# Mutations in a nanobody against an AsnC/Lrp domain protein

The target was transcription regulator AsnC/Lrp ligand binding domain-containing protein.

Target sequence: MNKVARGKRRWVGLTLVSETSSRSDCEEIFAELLRGIEWKLYDFVVEDGGLIKAIVRVGLSDWEEAIGRLNSHEFCETVTTSGKIRLVRGRLGISRPPRRS

Starting nanobody, numbered sequentially along its chain: QVQLVESGGGLVQAGGSLRLSCAASGRTSDIYVTGWYRQAPGKQRELVAAINTRGSTLYGDFVKGRFTISRGNAKNTVYLQMNSLSVEDTAVYYCAAIALRRTSSGSVTATGFVYWGQGTQVTVSS

The predicted pose of the binder on its target:
């Protein structure tokens, strides 16, 4: 399995309105939209009322195509992209839980 | 800022109909989805219907064709037509709007914001 090398990846922050708010159902939506693109779901947050905020990692060479495919879903909106997931989290208003070690 | 005001709630007998209205004001050009959510006592808020700027709609499974979301002529008003109401539809109905801001390149510089109305009570009597 090919992994996107560090520094050759983009994190895409998005919102989704969906009749389902389960992580697995939303992963199926993303899998269909991003068929043929290597991707991975990182953050998945369901806010009050069921609004989903999520972060998807894609390869740097795929990110513009990935944006177009994600936005083709009529209730999915890509809101920000960055090479640094911390910037995407901040822009989406997602608080990262403290690590426990 | 966006403000949302719901109206049209009330008491109705089972089998009856109600039409809810949601009027948006403020920076309404930033809104890309408007929707209706409901919350019955002791239950979680759930999606009833949503409409995007192109007129596409999405409904919660429980709607089963009984409700219709639409946009008014003024574009800042969204309606929920509720037909064939049953006691299970009793809830507070909230209008919600999701608003975004974009850079010149099309990327959003601020997170999507959900704005909520104060809610309107719908009570269905048997």
């Amino acid at each position: 399995m090919n992994k996107v090398a560090r520094g050759k990846r983009r994190w895409v922050g998005l919102t989704l309105v969906s009749e389902t708010s389960s992580r697995s159902d939303c992963e199926e939506i993303f899998a269909e939209l991003l068929r043929g693109i290597e991707w991975k779901l990182y953050d998945f947050v369901v806010e009050d009322g069921g609004l989903i905020k999520a972060i998807v990692r894609v390869g740097l060479s795929d990110w513009e195509e990935a944006i177009g495919r994600l936005n083709s879903h009529e209730f999915c909106e890509t809101v920000t992209t960055s090479g640094k997931i911390r910037l995407v989290r901040g822009r989406l208003g997602i608080s990262r839980p403290p690590r426990r070690s | 800022q966006v403000q949302l005001v719901e109206s049209g709630g009330g008491l109705v007998q089972a089998g009856g109909s109600l039409r809810l209205s949601c009027a948006a004001s403020g920076r309404t050009s930033d809104i890309y989805v408007t929707g209706w959510y409901r919350q019955a006592p002791g239950k979680q808020r759930e999606l009833v219907a949503a409409i995007n700027t192109r007129g596409s709609t999405l409904y919660g499974d429980f709607v089963k064709g009984r409700f219709t979301i639409s946009r008014g002529n003024a574009k800042n008003t969204v309606y929920l037509q509720m037909n064939s109401l049953s006691v299970e539809d009793t809830a507070v109905y909230y209008c919600a709007a999701i608003a975004l801001r974009r850079t010149s390149s099309g990327s959003v510089t601020a997170t999507g914001f959900v704005y909520w109305g104060q809610g309107t009570q719908v009570t269905v009597s048997s």

The structures and binding effects described here, however plausible, were computed rather than measured.

Variant 1. The combined L100I, T111W and G112F change in CDR3 was predicted to be neutral for binding, so the starting design remained the running best. Where Gly112 had only grazed the target, Phe112 lay against its Thr15, Lys53, Val79 and Leu92. However, Ile100 gave up target Glu77, and Trp111 lost the threonine's contact with target Leu92. Gains and losses may have cancelled.

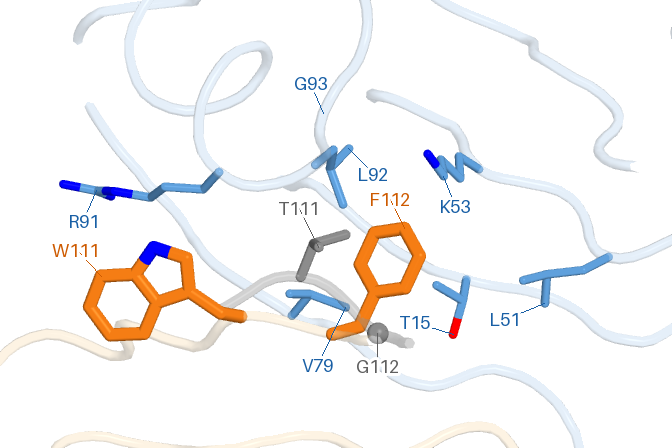
G112F and T111W near target Thr15, Lys53, Val79 and Leu92, with old side chains gray, new ones orange and target residues blue. Dashes in these pictures mark polar contacts in a single prediction; the text follows the consensus of the predictions, so the two can differ.

Variant 2. I98L, L100I and T109D, all in CDR3, were predicted to favor complex formation and were carried forward. Leu98 kept the contact with target Leu51, Ile100 kept target Val79 but not Glu77, and position 109 still had no stable partner. Binder Arg54 gained a salt bridge to target Glu74, but nothing singled out one mutation as the cause.

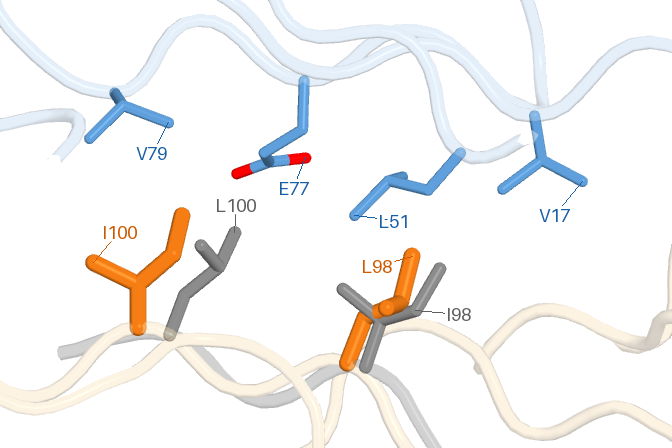
L100I and I98L with target Val17, Leu51, Glu77 and Val79.

Variant 3. Here L58K, T111V and V114T were examined. Modelled binding was diminished. In CDR2, Lys58 traded the leucine's contact with target Ser18 for a salt bridge to Glu19. In CDR3, Val111 reached target Val79, Thr80 and Arg91, while Thr114 largely let go of target Leu51. Binder Val108 also left target Val79, and the Arg54 bridge opened, so the losses perhaps outweighed the new contacts.

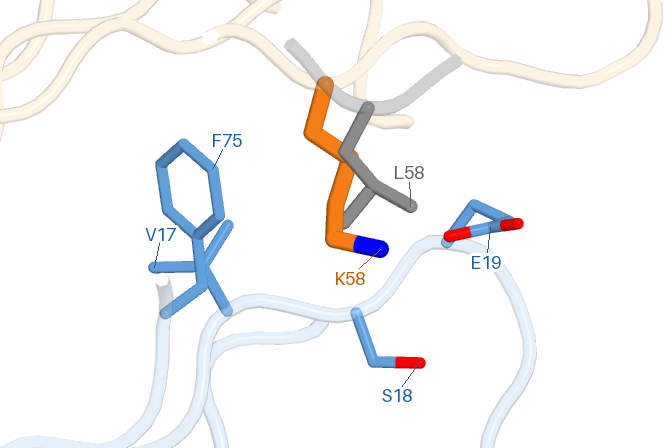
L58K with target Val17, Ser18, Glu19 and Phe75.

Variant 4. Judged against the running best, the S56K variant's predicted hold on the target was neither firmer nor looser, and it was not kept. Ser56 in CDR2 had hydrogen-bonded to target Glu74 and touched Phe75. The lysine merely rested against that glutamate, forming no salt bridge despite their opposite charges.

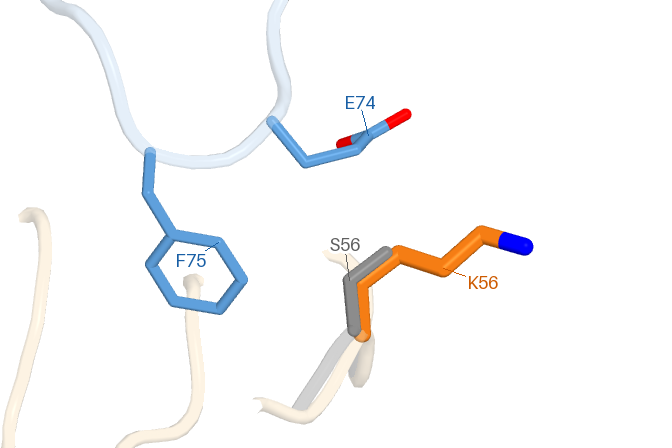
S56K beside target Glu74 and Phe75.

Variant 5. Predicted affinity for the Y59K variant stayed about the same, and the tyrosine was retained. Either side chain at this CDR2 position only brushed target Glu19. The bridge from binder Arg54 to target Glu74 disappeared without evident cost, suggesting that it was not essential.

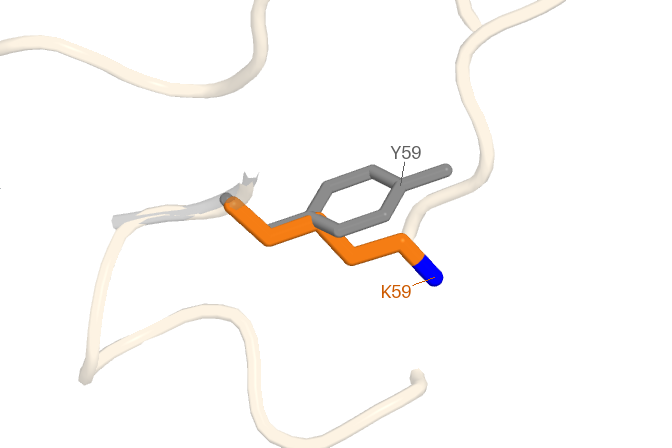
Y59K, with no target residue near enough to be drawn.

Variant 6. After V33W and V108L, computed affinity was much lower. Val33 in CDR1 had touched target Phe75, whereas the tryptophan also spread onto Val17 and Leu51. Binder Leu98 lost target Leu51, and binder Tyr32 lost its hydrogen bond to target Thr15, as though the large ring had displaced its neighbours. In CDR3, Leu108 also lost the valine's contacts with target Val79 and Arg91, so either mutation could have been responsible.

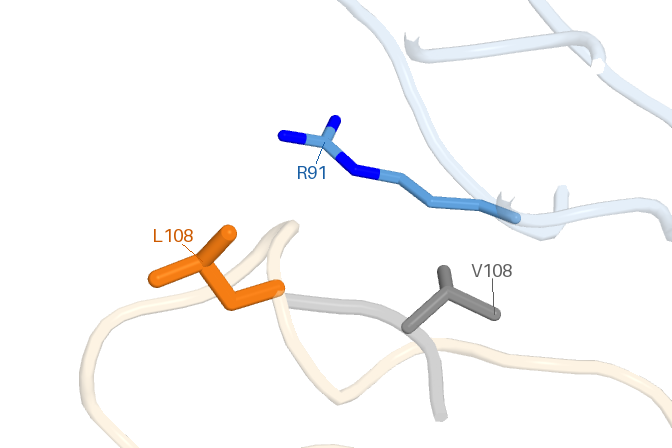
V108L near target Arg91, with the old binder laid onto the new pose.

Variant 7. The I100A change was neutral for predicted binding and was not adopted. Shortening this CDR3 side chain removed most of its contact with target Val79, while binder Arg102 gained a hydrogen bond to the backbone of target Thr78. Either the isoleucine contributed little or the new bond compensated.

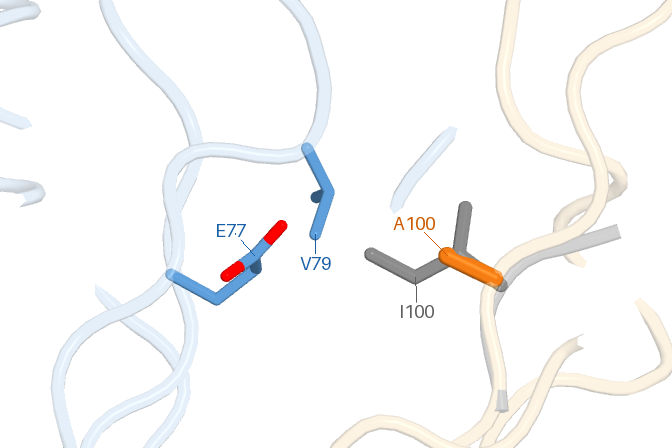
I100A with target Glu77 and Val79.

Variant 8. I51W with R102K was predicted to disfavor complex formation. Position 51 in CDR2 remained at the fringe of target Phe75. In CDR3, Arg102 had hydrogen-bonded to the backbone of target Val79; the lysine bonded to that of Thr78 and paired with Glu77. These reasonable contacts did not explain the decline. The binder's Arg54 bridge was lost, and the bulky tryptophan may have disturbed CDR2.

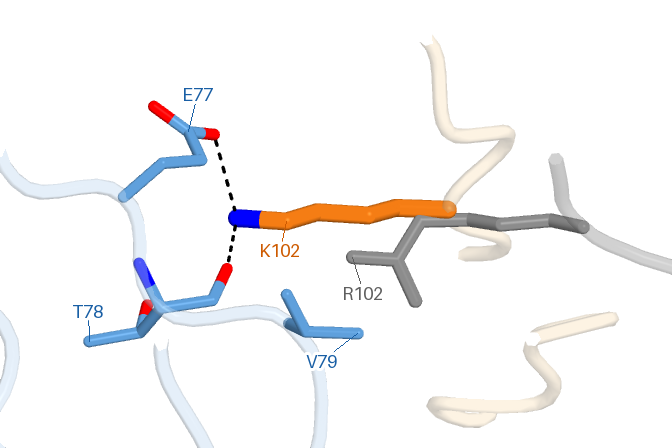
R102K with target Glu77, Thr78 and Val79, the old binder superimposed on the new pose.

Variant 9. Here A50R and T57V in CDR2 were examined with F113L in CDR3. Predicted binding was greatly diminished. Ala50 had sat against target Phe75, Thr57 had grazed it, and Phe113 had touched target Leu92. The variant could not be placed reliably, so its contacts were unknown. An arginine crowding the alanine's space was a plausible but untested cause.

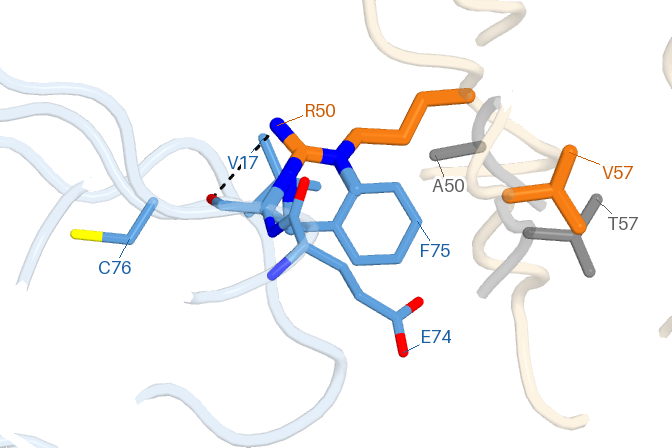
A50R and T57V with target Val17, Glu74, Phe75 and Cys76.

Variant 10. Judged against the running best, the modelled hold of the S104D and G112F variant was firmer, and both CDR3 mutations were carried forward. Position 104 had no lasting target contact before or after. Gly112 had none either, but Phe112 settled against target Thr15, Leu51, Lys53 and Val79, whose aliphatic portions suit an aromatic ring. Binder Val108 shifted from target Val79 to Trp63 and gained a backbone hydrogen bond to Thr80. The phenylalanine seemed the likelier contributor, though it was never tested alone.

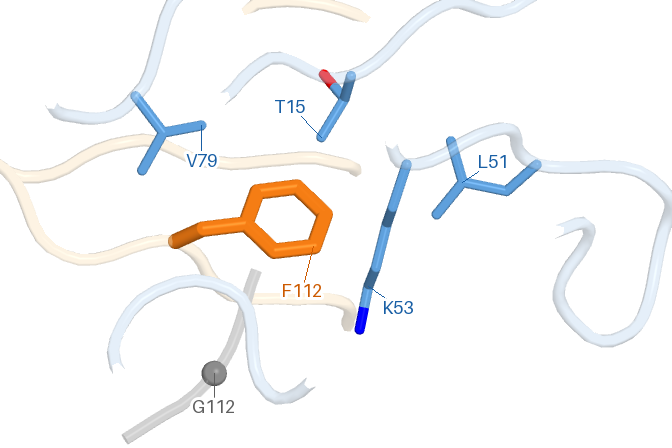
G112F with target Thr15, Leu51, Lys53 and Val79, the old binder laid onto the new pose.

Variant 11. Predicted affinity for the Y32H and I51W variant went down. Tyr32 in CDR1 had hydrogen-bonded to target Thr15 and leaned on Glu77; the shorter histidine bonded only to Glu77. Trp51, like the isoleucine, scarcely reached target Phe75. CDR3 lost contacts too, including a salt bridge that Asp109 had by then formed with target Arg91. The effects of the two mutations could not be separated.

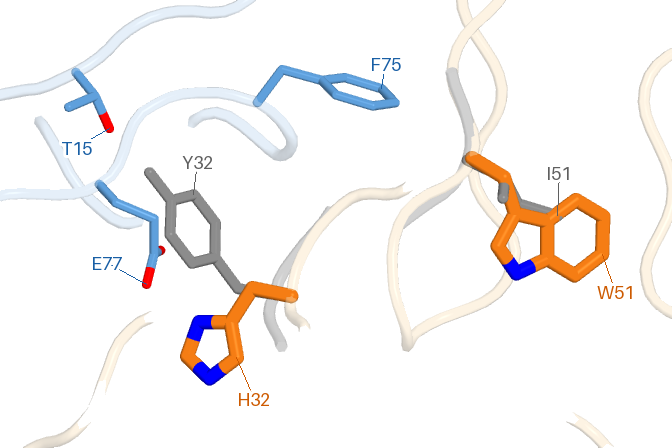
Y32H and I51W with target Thr15, Phe75 and Glu77.

Variant 12. After T57D, computed affinity was about the same, and the running best stood. Threonine and aspartate both only skimmed target Phe75, so this CDR2 side chain probably lay too far outside the interface for the charge to matter.

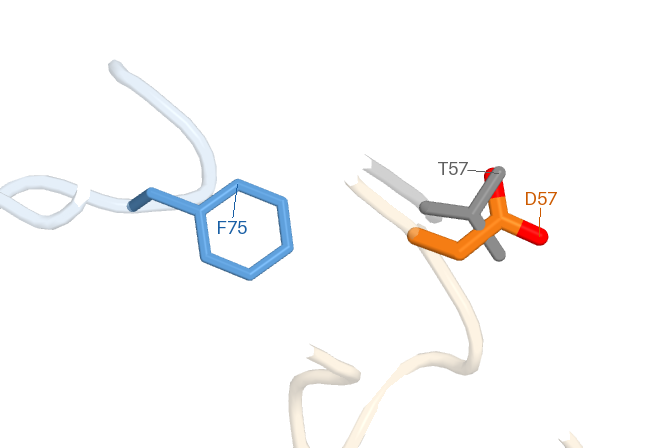
T57D near target Phe75.

Variant 13. The Y32K, T57F and A110I change hurt predicted binding badly. Lys32 lost the tyrosine's hydrogen bond to target Thr15 and hardly met Glu77, while position 57 stayed peripheral. In CDR3, Ile110 still touched target Val79 but lacked the alanine's main-chain hydrogen bond to it. Binder Ala50 and Ser56 came away from target Phe75, suggesting a disturbance across all three loops.

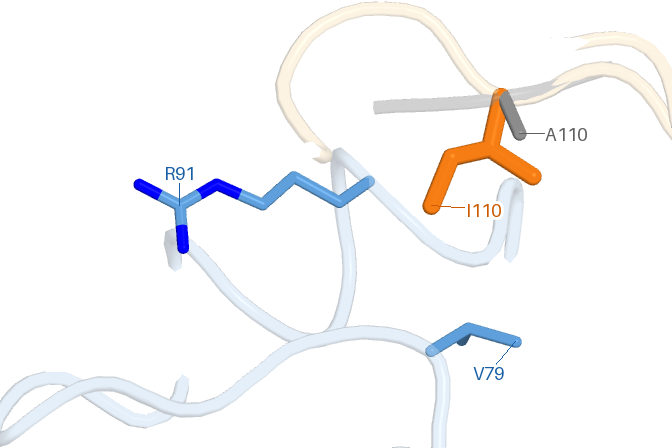
A110I with target Val79 and Arg91, the old binder superimposed on the new pose.

Variant 14. R102Y was predicted to disfavor complex formation. In the running best, binder Arg102 formed a salt bridge with target Glu77. Tyrosine hydrogen-bonded to that glutamate and to the backbone of target Thr78, but these neutral bonds apparently did not replace what arginine supplied. Charge may not have been the whole story, since the variant combining lysine here with I51W had also fared worse.

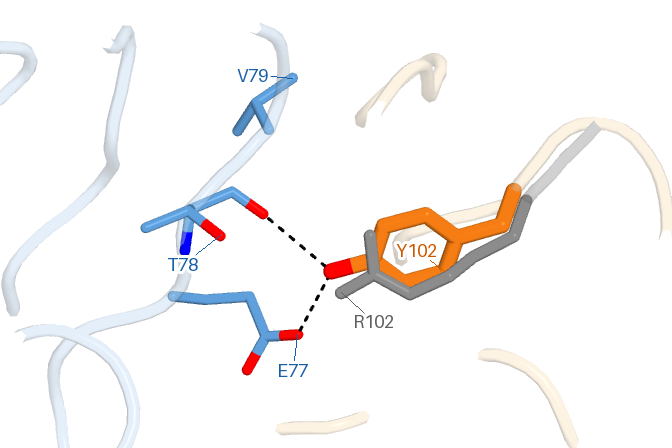
R102Y with target Glu77, Thr78 and Val79.

Variant 15. Here V33F and T57W were examined. Modelled binding was sharply diminished. Phe33 added target Val17 to the valine's contact with Phe75, and Trp57 remained marginal. Binder Asn52 and Arg54 lost their hydrogen bond and salt bridge, respectively, to target Glu74. As with tryptophan, a ring at position 33 may have crowded its neighbours, although neither was tried alone.

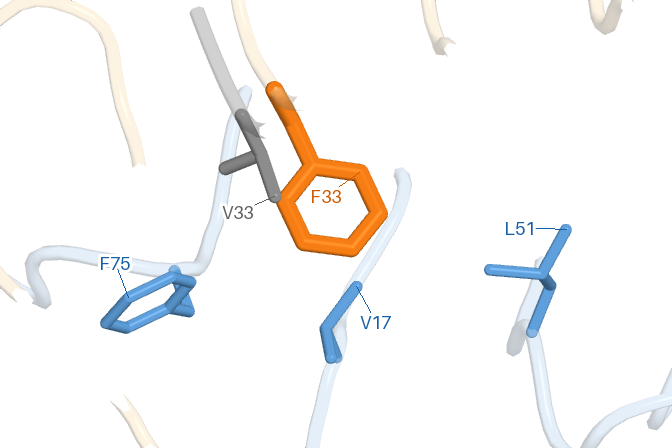
V33F with target Val17, Leu51 and Phe75.

Variant 16. Judged against the running best, the predicted hold of the R54N and R102F variant was far looser. Arg54 in CDR2 and Arg102 in CDR3 had paired with target Glu74 and Glu77, respectively, and neither replacement found a stable partner. Hydrogen bonds from binder Asn52 and Val108 also went. Removing both positive charges from this acidic patch probably accounted for much of the drop.

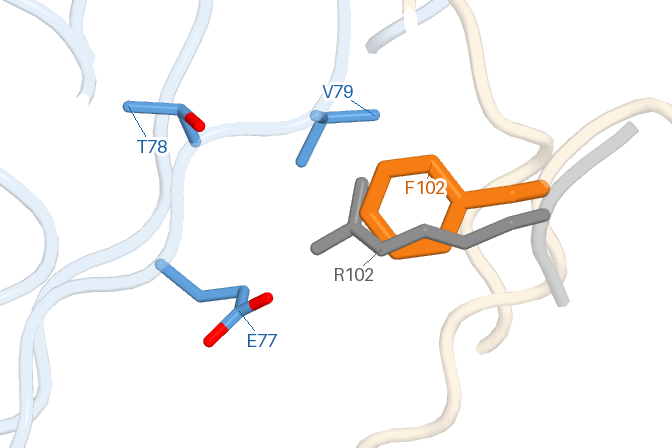
R102F with target Glu77, Thr78 and Val79.

Variant 17. Predicted affinity for the I51K variant went down. Neither residue made much contact with target Phe75, and the accompanying loss of the binder's Arg54 bridge had been harmless in variant 5. This isoleucine usually faces a nanobody's core, so it may have supported CDR2, which would also fit the declines in both I51W variants.

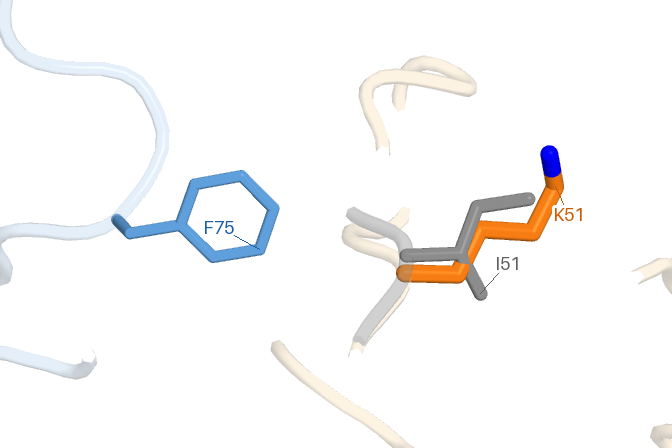
I51K near target Phe75.

Variant 18. After T111W, computed affinity was higher, and the mutation was kept. Thr111 in CDR3 had no stable partner, whereas the tryptophan lay against Gly90 and Arg91 on a target helix, where glycine plausibly left room for a broad ring. Binder Phe112 gained target Leu92, although Arg102 lost its bridge to target Glu77 and Val108 left target Trp63. In variant 1, Trp111 had found no lasting contact, so its benefit seemed to depend on the surrounding loop sequence.

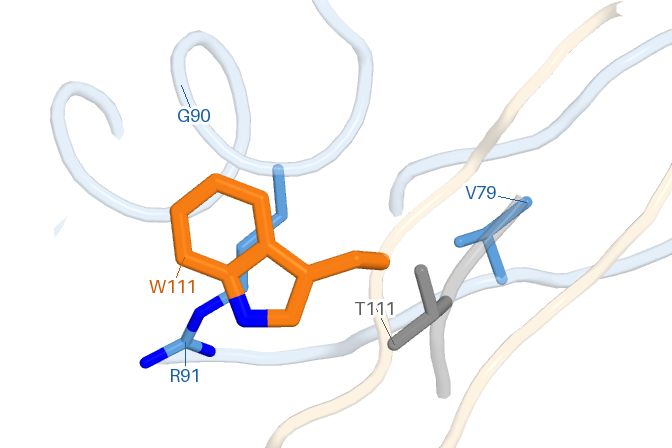
T111W with target Val79, Gly90 and Arg91.

Variant 18 was the best design overall, carrying I98L, L100I, S104D, T109D, T111W and G112F. It was predicted to bind far better than the start, with a confidently modelled interface.

Final sequence: QVQLVESGGGLVQAGGSLRLSCAASGRTSDIYVTGWYRQAPGKQRELVAAINTRGSTLYGDFVKGRFTISRGNAKNTVYLQMNSLSVEDTAVYYCAALAIRRTDSGSVDAWFFVYWGQGTQVTVSS

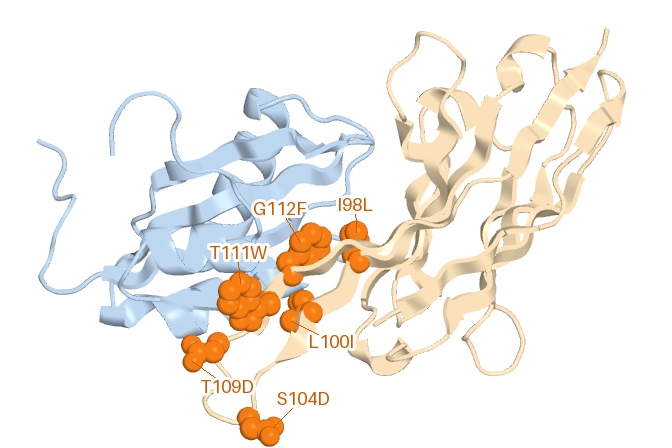
The final complex, with the target pale blue, the binder pale orange and side chains that differ from the start as orange spheres.

The predictions favored large aromatic residues at two CDR3 positions: Trp111 against target Gly90 and Arg91, and Phe112 across target Thr15, Leu51, Lys53, Val79 and Leu92. Only the tryptophan's benefit was isolated. Around them, aliphatic Leu98 and Ile100 covered target Leu51 and Val79, although alanine was tolerated at 100, and acidic Asp109 paired with target Arg91.

Elsewhere they favored keeping compact Val33 and Ala50, along with Leu58, against target Phe75, and Tyr32 bonded to target Thr15. Polar Asn52 and basic Arg54 suited target Glu74. Arginine remained the preferred residue at binder position 102, even though its salt bridge came and went.

The changes to avoid on single-mutation evidence were lysine at binder position 51 and tyrosine at 102. Bulk at 33, 50 or 51, replacement of Tyr32 and removal of both Arg54 and Arg102 also accompanied weaker predicted binding, though only in combined variants. Adding charge at binder positions 56, 57 or 59 brought no predicted gain.